User: The target is a DUF86 domain-containing protein from a Methanosarcinales archaeon, and the starting design is a 65-residue minibinder. Here are both sequences.
Target: MENDYFRKSVEFLERGKKEYEDGIKERDTIKIREGCEKIFHSFVELSNGILREHGIQLPTNHKERSKVLDTFGLDTTYDWIKERLHDTCYYGEVIDTKWLKKAIDTVEEEINRWRSR
Starting binder: RTYLEVELDDEGEATIFVFPGSPGGAPPPLALTVDDLTPEELAAYQRARAAARRRGRSRFVIELD

Here is the predicted structure of the unmutated complex.
């Protein structure tokens, strides 16, 4: 049975993807940015699930999270996903779907990989 | 009225900027790929791209209703 963090990661991913896709169809930049943030949080929840599963104290900031994820080979992935979805799309209001699609695919691939163990 | 401003890179890949008014203003908040275009937008894009290639241009504008 999955821990609650893995379930939340899937929920955030599903809602975030729908919101992002709807935003693209509607040309609604607010909806796109909200989708980006939810998809970023799906990866944050994934990482929380991994850390709790291994008895690691959950980080309280982005820098600490990146550091602890190094143990799982996920630190550079996390940093890149954060840059694309959180920093650039959500806060930066710069929407470039070429890079966002790659970031979203990466989040989905990691969630699926960890859930299929 | 919506305008699409297209920039082609050296490999022919397009970045498509969506403007809700006239092009040439502040940097647009939304840059798309060809895969993000509606069927109407895609048809207009294909025609404008063909015309731009005949004139040797890597940048062109598509006006939509």
Which part of the target does the binder sit on?

Reply: It covers a mixed site. Target helices supply Ile24, Lys25, Thr29, Ile32, Thr97, Lys98 and Lys101, and loops supply Arg27, Asp28, Ile95 and Asp96. That makes a few greasy isoleucines among many charges, mostly positive. The binder meets it mainly with strand 3 and the loop that follows, while helix 1 reaches Arg27. The poses and the changes in binding discussed here all come from a model; none has been tested at the bench.

User: Trial 1 puts isoleucine in place of Ala31, on strand 3, and aspartate in place of Glu41, on helix 1. What happens?

Reply: Predicted binding is about unchanged, so the starting design stays the best design so far. Ala31 pairs backbone to backbone with the target's Ile95 and Thr97 and rests on Asp96, and Ile31 does the same. Asp41 keeps Glu41's salt bridge with target Arg27, presumably because one acid replaces another. Elsewhere, binder Asp36 loses a backbone hydrogen bond to Arg27.

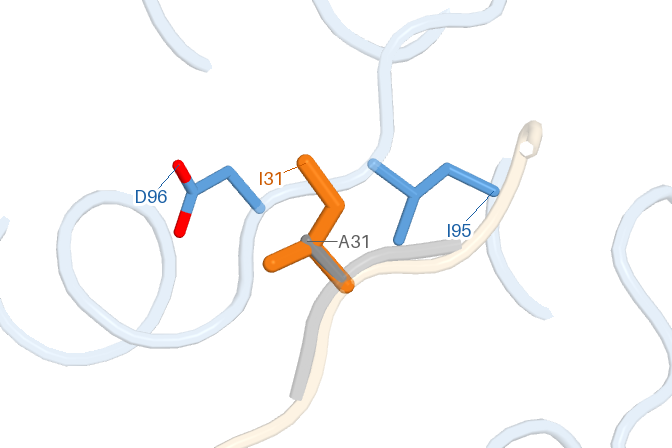
Isoleucine in place of Ala31, with the old side chain gray, the new one orange, and target Ile95 and Asp96 blue. In every panel, a dashed line is a polar contact in that particular model; the text counts only contacts that most of the models share.

User: Trial 2 makes four mutations: tryptophan in place of Leu30 and valine in place of Leu32, both on strand 3, asparagine in place of Asp36 in the next loop, and threonine in place of Glu41.

Reply: This is a far poorer predicted binder, and none of the four is kept. The model finds no pose it trusts, so the new contacts can't be read. In the best design so far, Leu30 lies against target Thr29 and Ile95, and Leu32 only grazes Ile24, Arg27 and Thr97. Asp36 touches Ile24 and hydrogen-bonds to Thr97, and Glu41 pairs with Arg27. One likely problem is that threonine has no charge to offer Arg27, but the four mutations can't be separated.

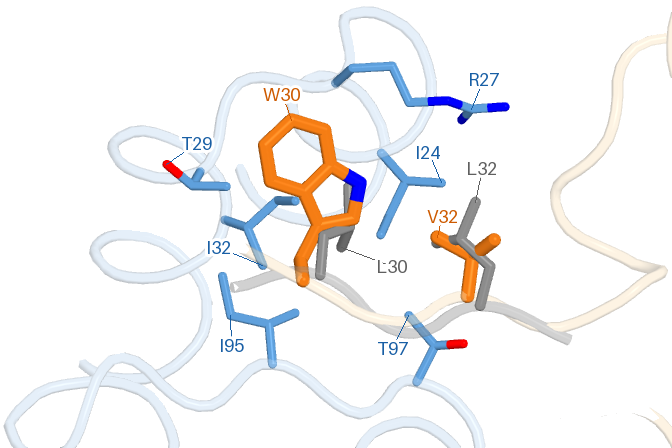
Tryptophan in place of Leu30 and valine in place of Leu32, laid onto the earlier pose, with target Ile24, Arg27, Thr29, Ile32, Ile95 and Thr97.

User: Trial 3 stays mostly on strand 3: alanine in place of Leu30, leucine in place of Ala31 and phenylalanine in place of Leu32, plus alanine in place of Leu37 in the loop.

Reply: The modelled interaction gets much weaker, and the starting design still leads. Again the pose is unreliable. Leu30 had been covering target Thr29 and Ile95, and alanine is probably too small to do so. Ala31 had its backbone pairing with Ile95 and Thr97, while Leu32 and Leu37 made only light contact, Leu37 with Arg27. Which mutation does the most harm is unknown.

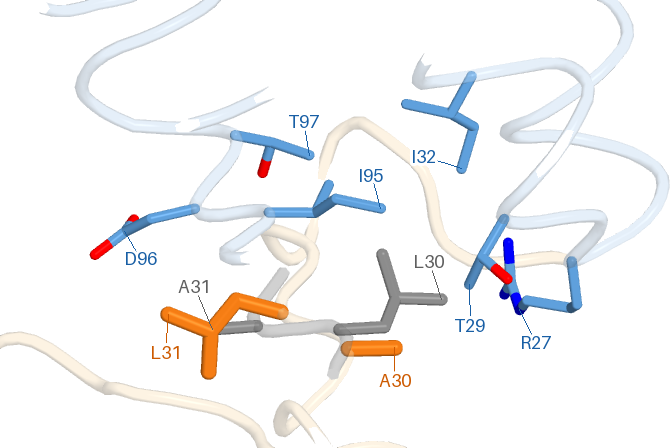
Alanine in place of Leu30 and leucine in place of Ala31, laid onto the earlier pose, with target Arg27, Thr29, Ile32, Ile95, Asp96 and Thr97.

User: Trial 4 has only two mutations, phenylalanine in place of Leu30 and glutamine in place of Asp36.

Reply: It is expected to be a much weaker binder, so both are dropped. Leu30's contacts with target Thr29 and Ile95 and Asp36's hydrogen bonds to Arg27 and Thr97 can no longer be placed with confidence. Glutamine is polar like aspartate but lacks its negative charge, which may matter on a site this rich in positive residues. The phenylalanine could equally be at fault.

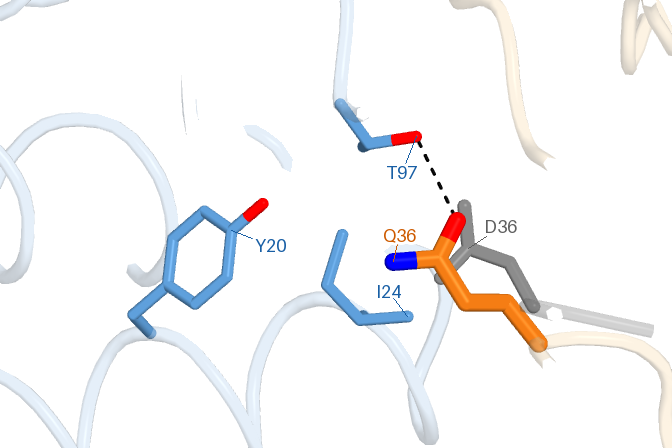
Glutamine in place of Asp36, with target Tyr20, Ile24 and Thr97.

User: Trial 5 returns to strand 3, with valine in place of Ala31 and phenylalanine in place of Leu32.

Reply: There is no real change in predicted binding, and the best design so far stays as it was. Val31 repeats every contact of Ala31. Phe32 presses properly on target Ile24, Arg27 and Thr97, which Leu32 only grazes. Against that, Pro29 loses its backbone pairing with Ile95, and Asp36 loses its backbone hydrogen bond to Arg27. The gains and losses may simply offset each other.

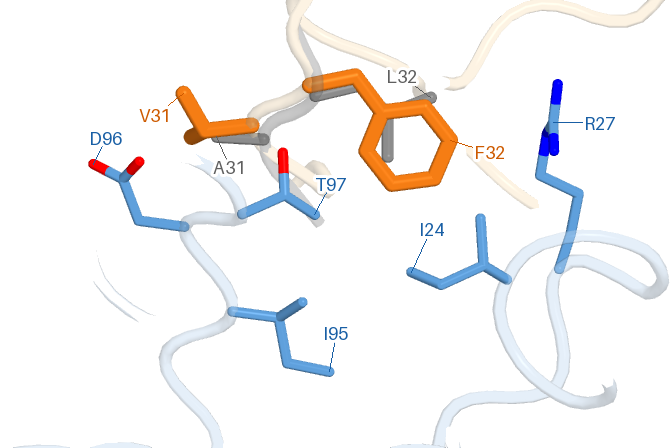
Valine in place of Ala31 and phenylalanine in place of Leu32, with target Ile24, Arg27, Ile95, Asp96 and Thr97.

User: Trial 6 goes smaller and more polar: threonine in place of Leu32, and serine in place of Thr33, where the loop begins.

Reply: Predicted binding is far weaker, and neither mutation is carried forward. Leu32 brushes target Ile24, Arg27 and Thr97; Thr33 gives a backbone hydrogen bond to Thr97 and leans on Lys98. With the mutations, no dependable pose emerges. Threonine is less greasy than leucine, so it probably suits Ile24 less well, though the serine may share the blame.

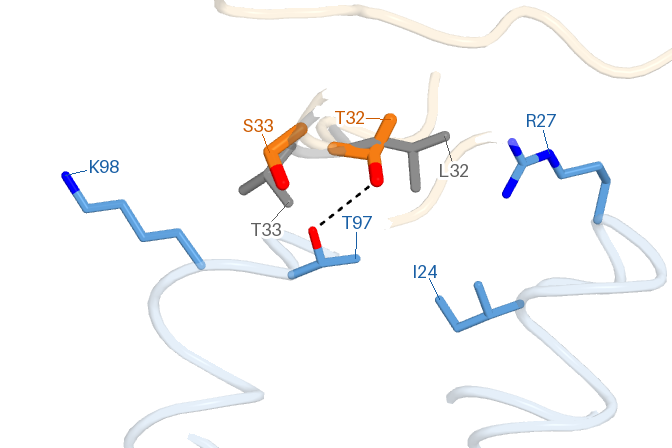
Threonine in place of Leu32 and serine in place of Thr33, with target Ile24, Arg27, Thr97 and Lys98.

User: Trial 7 tries serine in place of Thr33 again, this time with glutamate in place of Leu37.

Reply: This pair is also computed to be strongly unfavorable, and the starting design remains in front. Leu37 barely meets target Arg27, so an acid there might look attractive on charge alone, yet the model again loses its confident pose. The contacts don't explain why. Serine at 33 is common to this trial and the last, but it never appears alone.

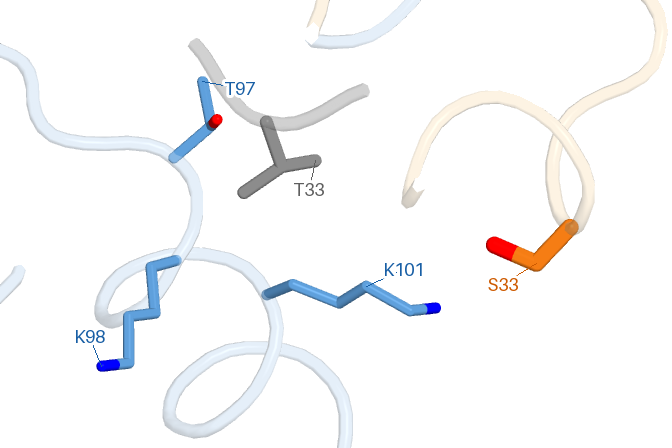
Serine in place of Thr33, laid onto the earlier pose, with target Thr97, Lys98 and Lys101.

User: Trial 8 changes two neighbors on strand 3, leucine in place of Pro29 and methionine in place of Leu30.

Reply: It is a far better predicted binder and becomes the best design so far. Pro29's backbone pairing with target Ile95 goes, and Leu29 rests on Thr29 instead. Leu30 covered Thr29 and Ile95, whereas Met30 reaches Arg27, Ile32 and Ile95. A plausible reason is that methionine's long, flexible, greasy side chain suits this patch, but the two mutations arrive together and can't be credited separately.

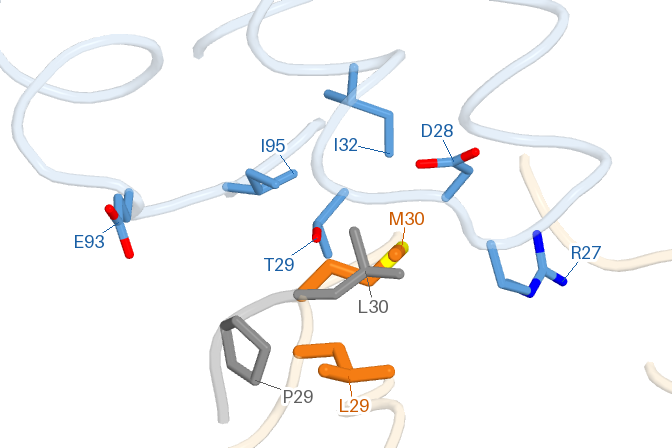
Leucine in place of Pro29 and methionine in place of Leu30, with target Arg27, Asp28, Thr29, Ile32, Glu93 and Ile95.

User: Trial 9 builds on that with aspartate in place of Thr2 on strand 1, isoleucine in place of Ala31, arginine in place of Thr33 and aspartate in place of Glu41.

Reply: Predicted binding is plainly stronger, and all four mutations are kept. Thr2 had no steady contact, while Asp2 forms a salt bridge with target Arg27. Thr33 had hydrogen bonds to Thr97 and Lys101; Arg33 gives these up for a salt bridge with Asp96 and stays against Lys98. Ile31 and Asp41 preserve the old contacts. Nearby, Leu32 now packs against Ile24, Asp35 pairs with Lys101, and Thr38 touches Lys25. Ile31 and Asp41 made no difference in trial 1, so the new opposite-charge pairs at 2 and 33 are the likelier help, though no trial isolates them.

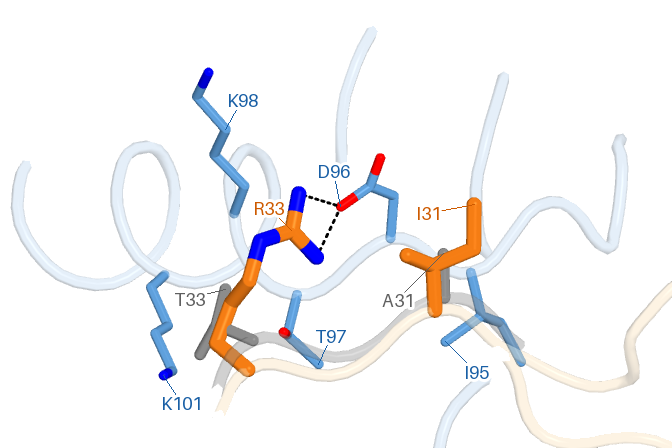
Isoleucine in place of Ala31 and arginine in place of Thr33, with target Ile95, Asp96, Thr97, Lys98 and Lys101.

User: Trial 10 puts glutamate in place of Asp2 and lysine in place of Met30.

Reply: The modelled interaction becomes much weaker, so Asp2 and Met30 stay. Asp2 pairs with target Arg27, and glutamate at least keeps the negative charge. Met30 sits against Arg27, Ile32 and Ile95, where lysine would bring a positive charge close to another one and to two greasy side chains. That makes lysine the likelier culprit, but with no trustworthy pose this is only an inference.

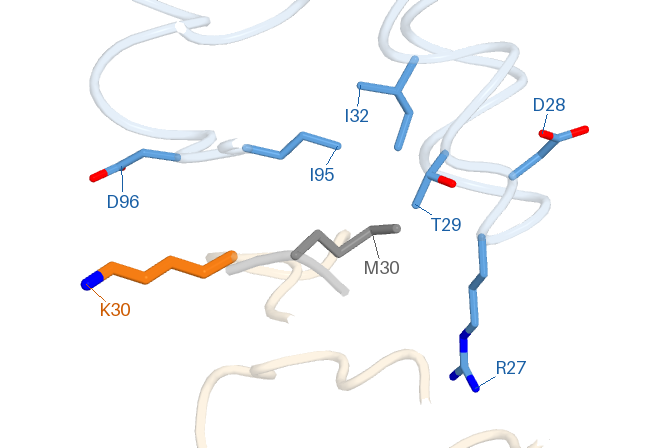
Lysine in place of Met30, with target Arg27, Asp28, Thr29, Ile32, Ile95 and Asp96.

User: Trial 11 puts glutamine in place of Ala26, in a loop, and valine in place of Leu64, on strand 4.

Reply: The pair is computed to be favorable, by a clear margin, and this version becomes the best design so far. Neither Ala26 nor Gln26 holds a steady contact with the target. Val64 still packs on target Arg27, as Leu64 did, and Asp2 now rests against Arg27 as well as pairing with it. These small differences don't really account for the gain.

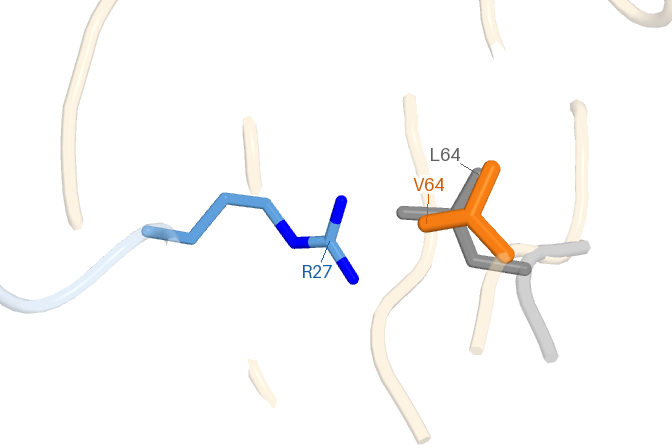
Valine in place of Leu64, with target Arg27.

User: Trial 12 has phenylalanine in place of Leu4, on strand 1, and asparagine in place of Asp65, at the very end of the chain.

Reply: Predicted binding holds level, so neither mutation is adopted. Leu4 has no steady contact, and Phe4 merely skims target Arg27. Asp65 gives Arg27 a backbone hydrogen bond, and Asn65 gives the same one. Since that bond comes from the backbone, the exchange of side chains probably matters little.

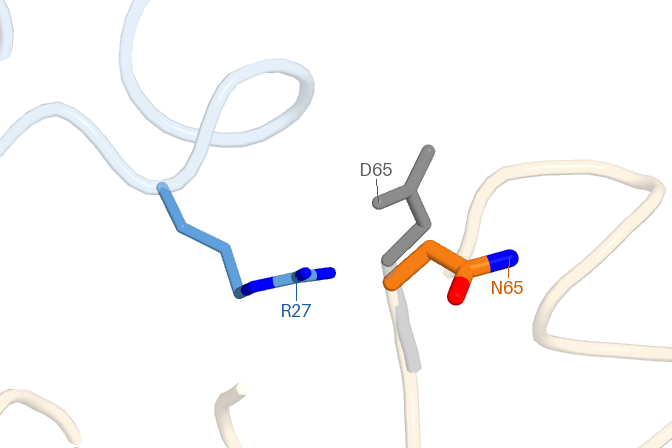
Asparagine in place of Asp65, with target Arg27.

User: Trial 13 is broader: valine in place of Leu29, leucine in place of Ile31, asparagine in place of Asp36 and valine in place of Asp41.

Reply: This is a much poorer predicted binder, and the best design so far is untouched. Asp36 now has a salt bridge with target Lys101 besides its hydrogen bond to Thr97, and Asp41 has one with Arg27. Asparagine and valine are uncharged and can make neither salt bridge, which probably hurts. Leu29 only grazes Thr29 and Ile95, while Ile31 pairs through its backbone with Ile95 and Thr97. The pose is too uncertain to divide the blame.

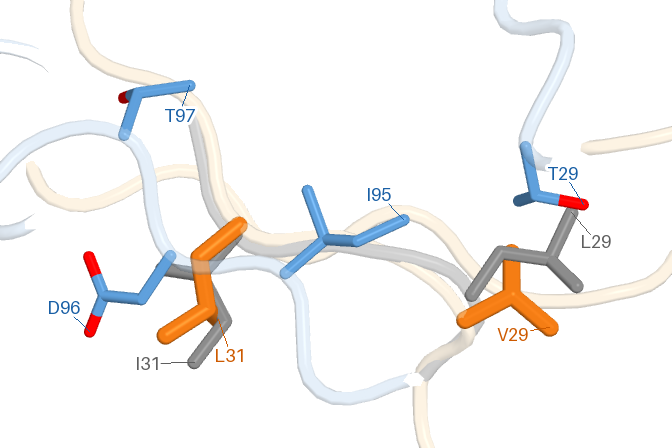
Valine in place of Leu29 and leucine in place of Ile31, laid onto the earlier pose, with target Thr29, Ile95, Asp96 and Thr97.

User: Trial 14 puts glutamine in place of Leu29 and isoleucine in place of Arg33.

Reply: It is expected to be a weaker binder, plainly but not drastically, and Leu29 and Arg33 remain. Gln29 actually sits more firmly on target Thr29 than Leu29 does. Ile33 gains a backbone hydrogen bond to Thr97 and touches Lys98 and Lys101, but having no charge it loses the salt bridge with Asp96. Asp35's salt bridge with Lys101 and Thr38's contact with Lys25 disappear too. The lost charge pairs are a reasonable explanation.

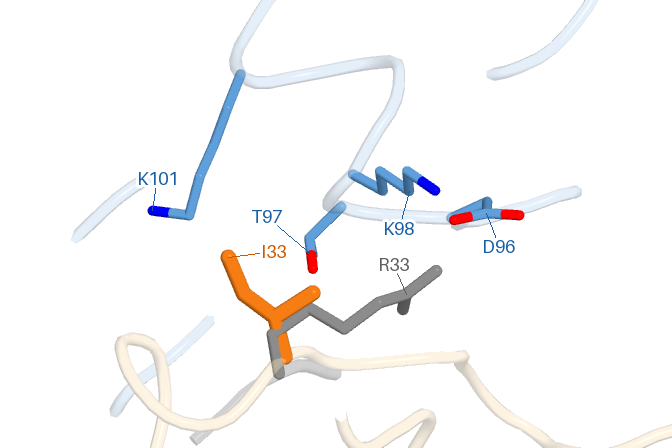
Isoleucine in place of Arg33, with target Asp96, Thr97, Lys98 and Lys101.

User: Trial 15 combines arginine in place of Val18 on strand 2, phenylalanine in place of Leu29, tyrosine in place of Leu32 and glutamine in place of Asp35.

Reply: Predicted binding is far weaker, and all four are discarded. Val18 lightly touches target Arg27, so an arginine there would set two positive charges near each other. Leu29 grazes Thr29 and Ile95, Leu32 packs against Ile24, and Asp35 pairs with Lys101, which uncharged glutamine can't do. Any of these could contribute, and no reliable pose shows which.

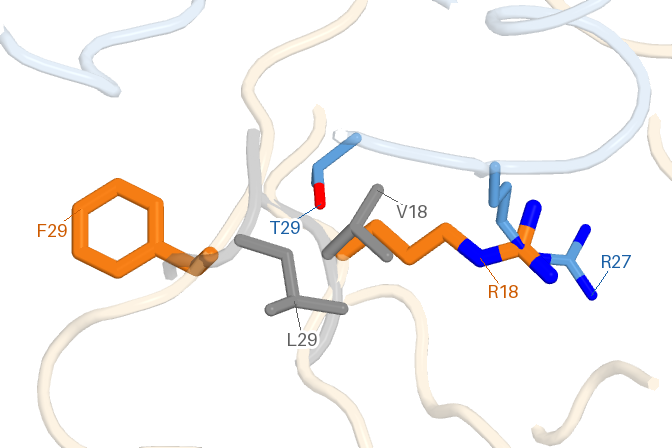
Arginine in place of Val18 and phenylalanine in place of Leu29, laid onto the earlier pose, with target Arg27 and Thr29.

User: Trial 16 puts tyrosine in place of Phe19, on strand 2, and asparagine in place of Asp65.

Reply: The prediction barely moves, and the best design so far is kept as it is. Position 19 has no steady contact with the target either way. Asn65 retains the backbone hydrogen bond to target Arg27, just as in trial 12. With the interface unaltered, a level result is unsurprising.

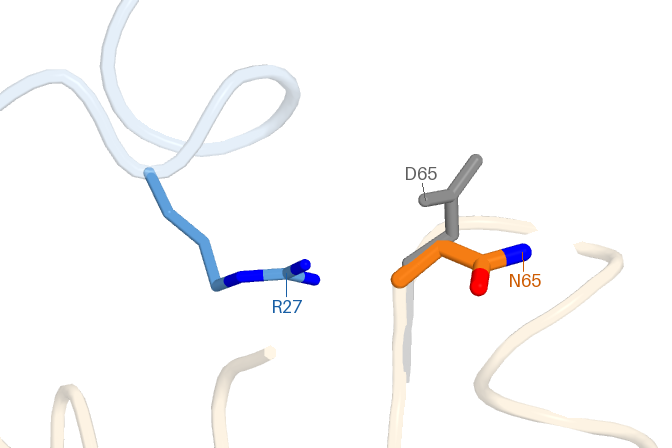
Asparagine in place of Asp65, with target Arg27.

User: Trial 17 puts tyrosine in place of Val18, threonine in place of Ile31, tyrosine in place of Asp41 and lysine in place of Asp65.

Reply: The set is computed to be highly unfavorable, and it is rejected. Tyr18 does gain a hydrogen bond and packing with target Arg27, and Thr31 keeps Ile31's contacts. But Tyr41 only packs on Arg27, without Asp41's salt bridge, and Lys65 loses the backbone hydrogen bond to it. Arg33 also trades its salt bridge with Asp96 for a backbone hydrogen bond to Thr97. Losing negative charge around Arg27 probably outweighs the new contacts.

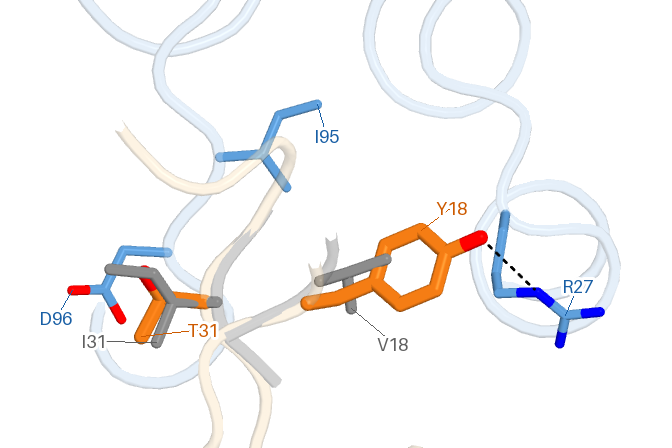
Tyrosine in place of Val18 and threonine in place of Ile31, with target Arg27, Ile95 and Asp96.

User: Trial 18 puts alanine in place of Leu32, asparagine in place of Asp36, leucine in place of Asp41 and threonine in place of Asp65.

Reply: The modelled interaction is much weaker, and nothing is carried forward. Leu32 packs on target Ile24, Asp36 pairs with Lys101, Asp41 pairs with Arg27, and Asp65 offers Arg27 a backbone hydrogen bond. Two of these mutations remove charges that form salt bridges, a likely cost, but the unsettled pose leaves their shares unknown.

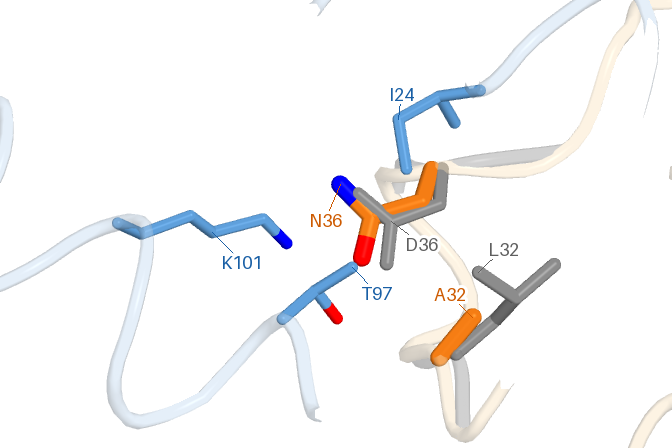
Alanine in place of Leu32 and asparagine in place of Asp36, laid onto the earlier pose, with target Ile24, Thr97 and Lys101.

User: Trial 19 puts tyrosine in place of Leu29 and threonine in place of Met30.

Reply: This too is a far poorer predicted binder, so Leu29 and Met30 stay. Leu29 makes only light contact with target Thr29 and Ile95, but Met30 covers Arg27, Ile32 and Ile95. Threonine is shorter and more polar, so it probably can't replace that greasy contact. Tyrosine's part remains unclear.

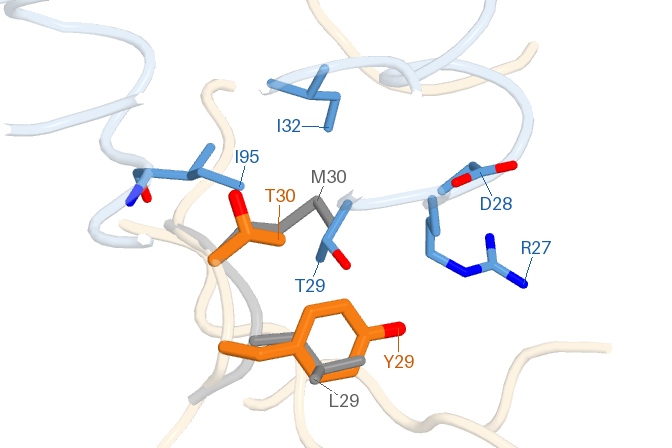
Tyrosine in place of Leu29 and threonine in place of Met30, laid onto the earlier pose, with target Arg27, Asp28, Thr29, Ile32 and Ile95.

User: Which design finishes as the best, and how does it differ from the start?

Reply: The version from trial 11 does. It is predicted to bind far more strongly than the starting design, and its modelled interface is confident. It carries Asp2, Gln26, Leu29, Met30, Ile31, Arg33, Asp41 and Val64.
Final binder: RDYLEVELDDEGEATIFVFPGSPGGQPPLMILRVDDLTPEDLAAYQRARAAARRRGRSRFVIEVD

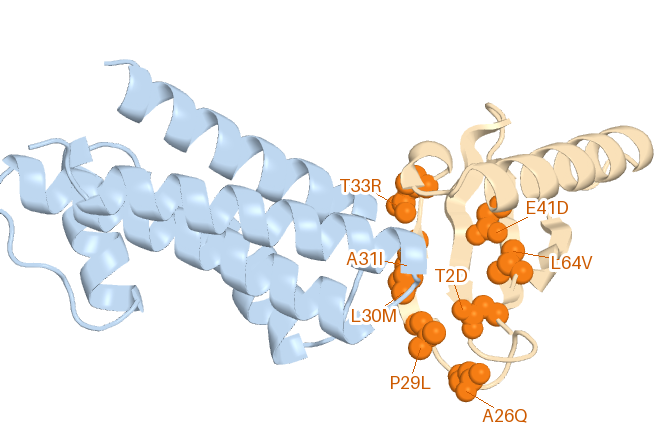
The whole final complex, with the target pale blue, the binder pale orange, and the side chains that differ from the start as orange spheres.

User: So what does this target want from a binder?

Reply: The predictions favor a greasy strand edge flanked by well-placed charges. At position 30, methionine is in the best design; tryptophan, alanine, phenylalanine, lysine and threonine all appear in sets that do far worse, though never alone. At 31, where the backbone pairs with target Ile95 and Thr97, alanine, valine and isoleucine are all tolerated, while leucine and threonine appear only in failing sets. Leucine is the safe choice at 32, against Ile24; phenylalanine there is level in one trial and part of a failure in another.

Acids suit the positive residues. Position 41 favors aspartate or glutamate facing Arg27, and every set with an uncharged residue there does far worse. Asp2 also serves Arg27, while Asp35 and Asp36 serve Lys101; replacing either of those two with an amide coincides with a large loss each time. At 33, arginine facing Asp96 looks best, and serine or isoleucine comes with weaker predictions.

Position 65 works through its backbone, so asparagine does as well as aspartate, but lysine and threonine occur only in failing sets. What to avoid, then, is uncharged residues where the acids pair, added positive charge near Arg27, and polar or very small side chains at 30. Most of these mutations were tried in company, so each lesson is a lean, not a proof, and the gain from Gln26 with Val64 remains unexplained.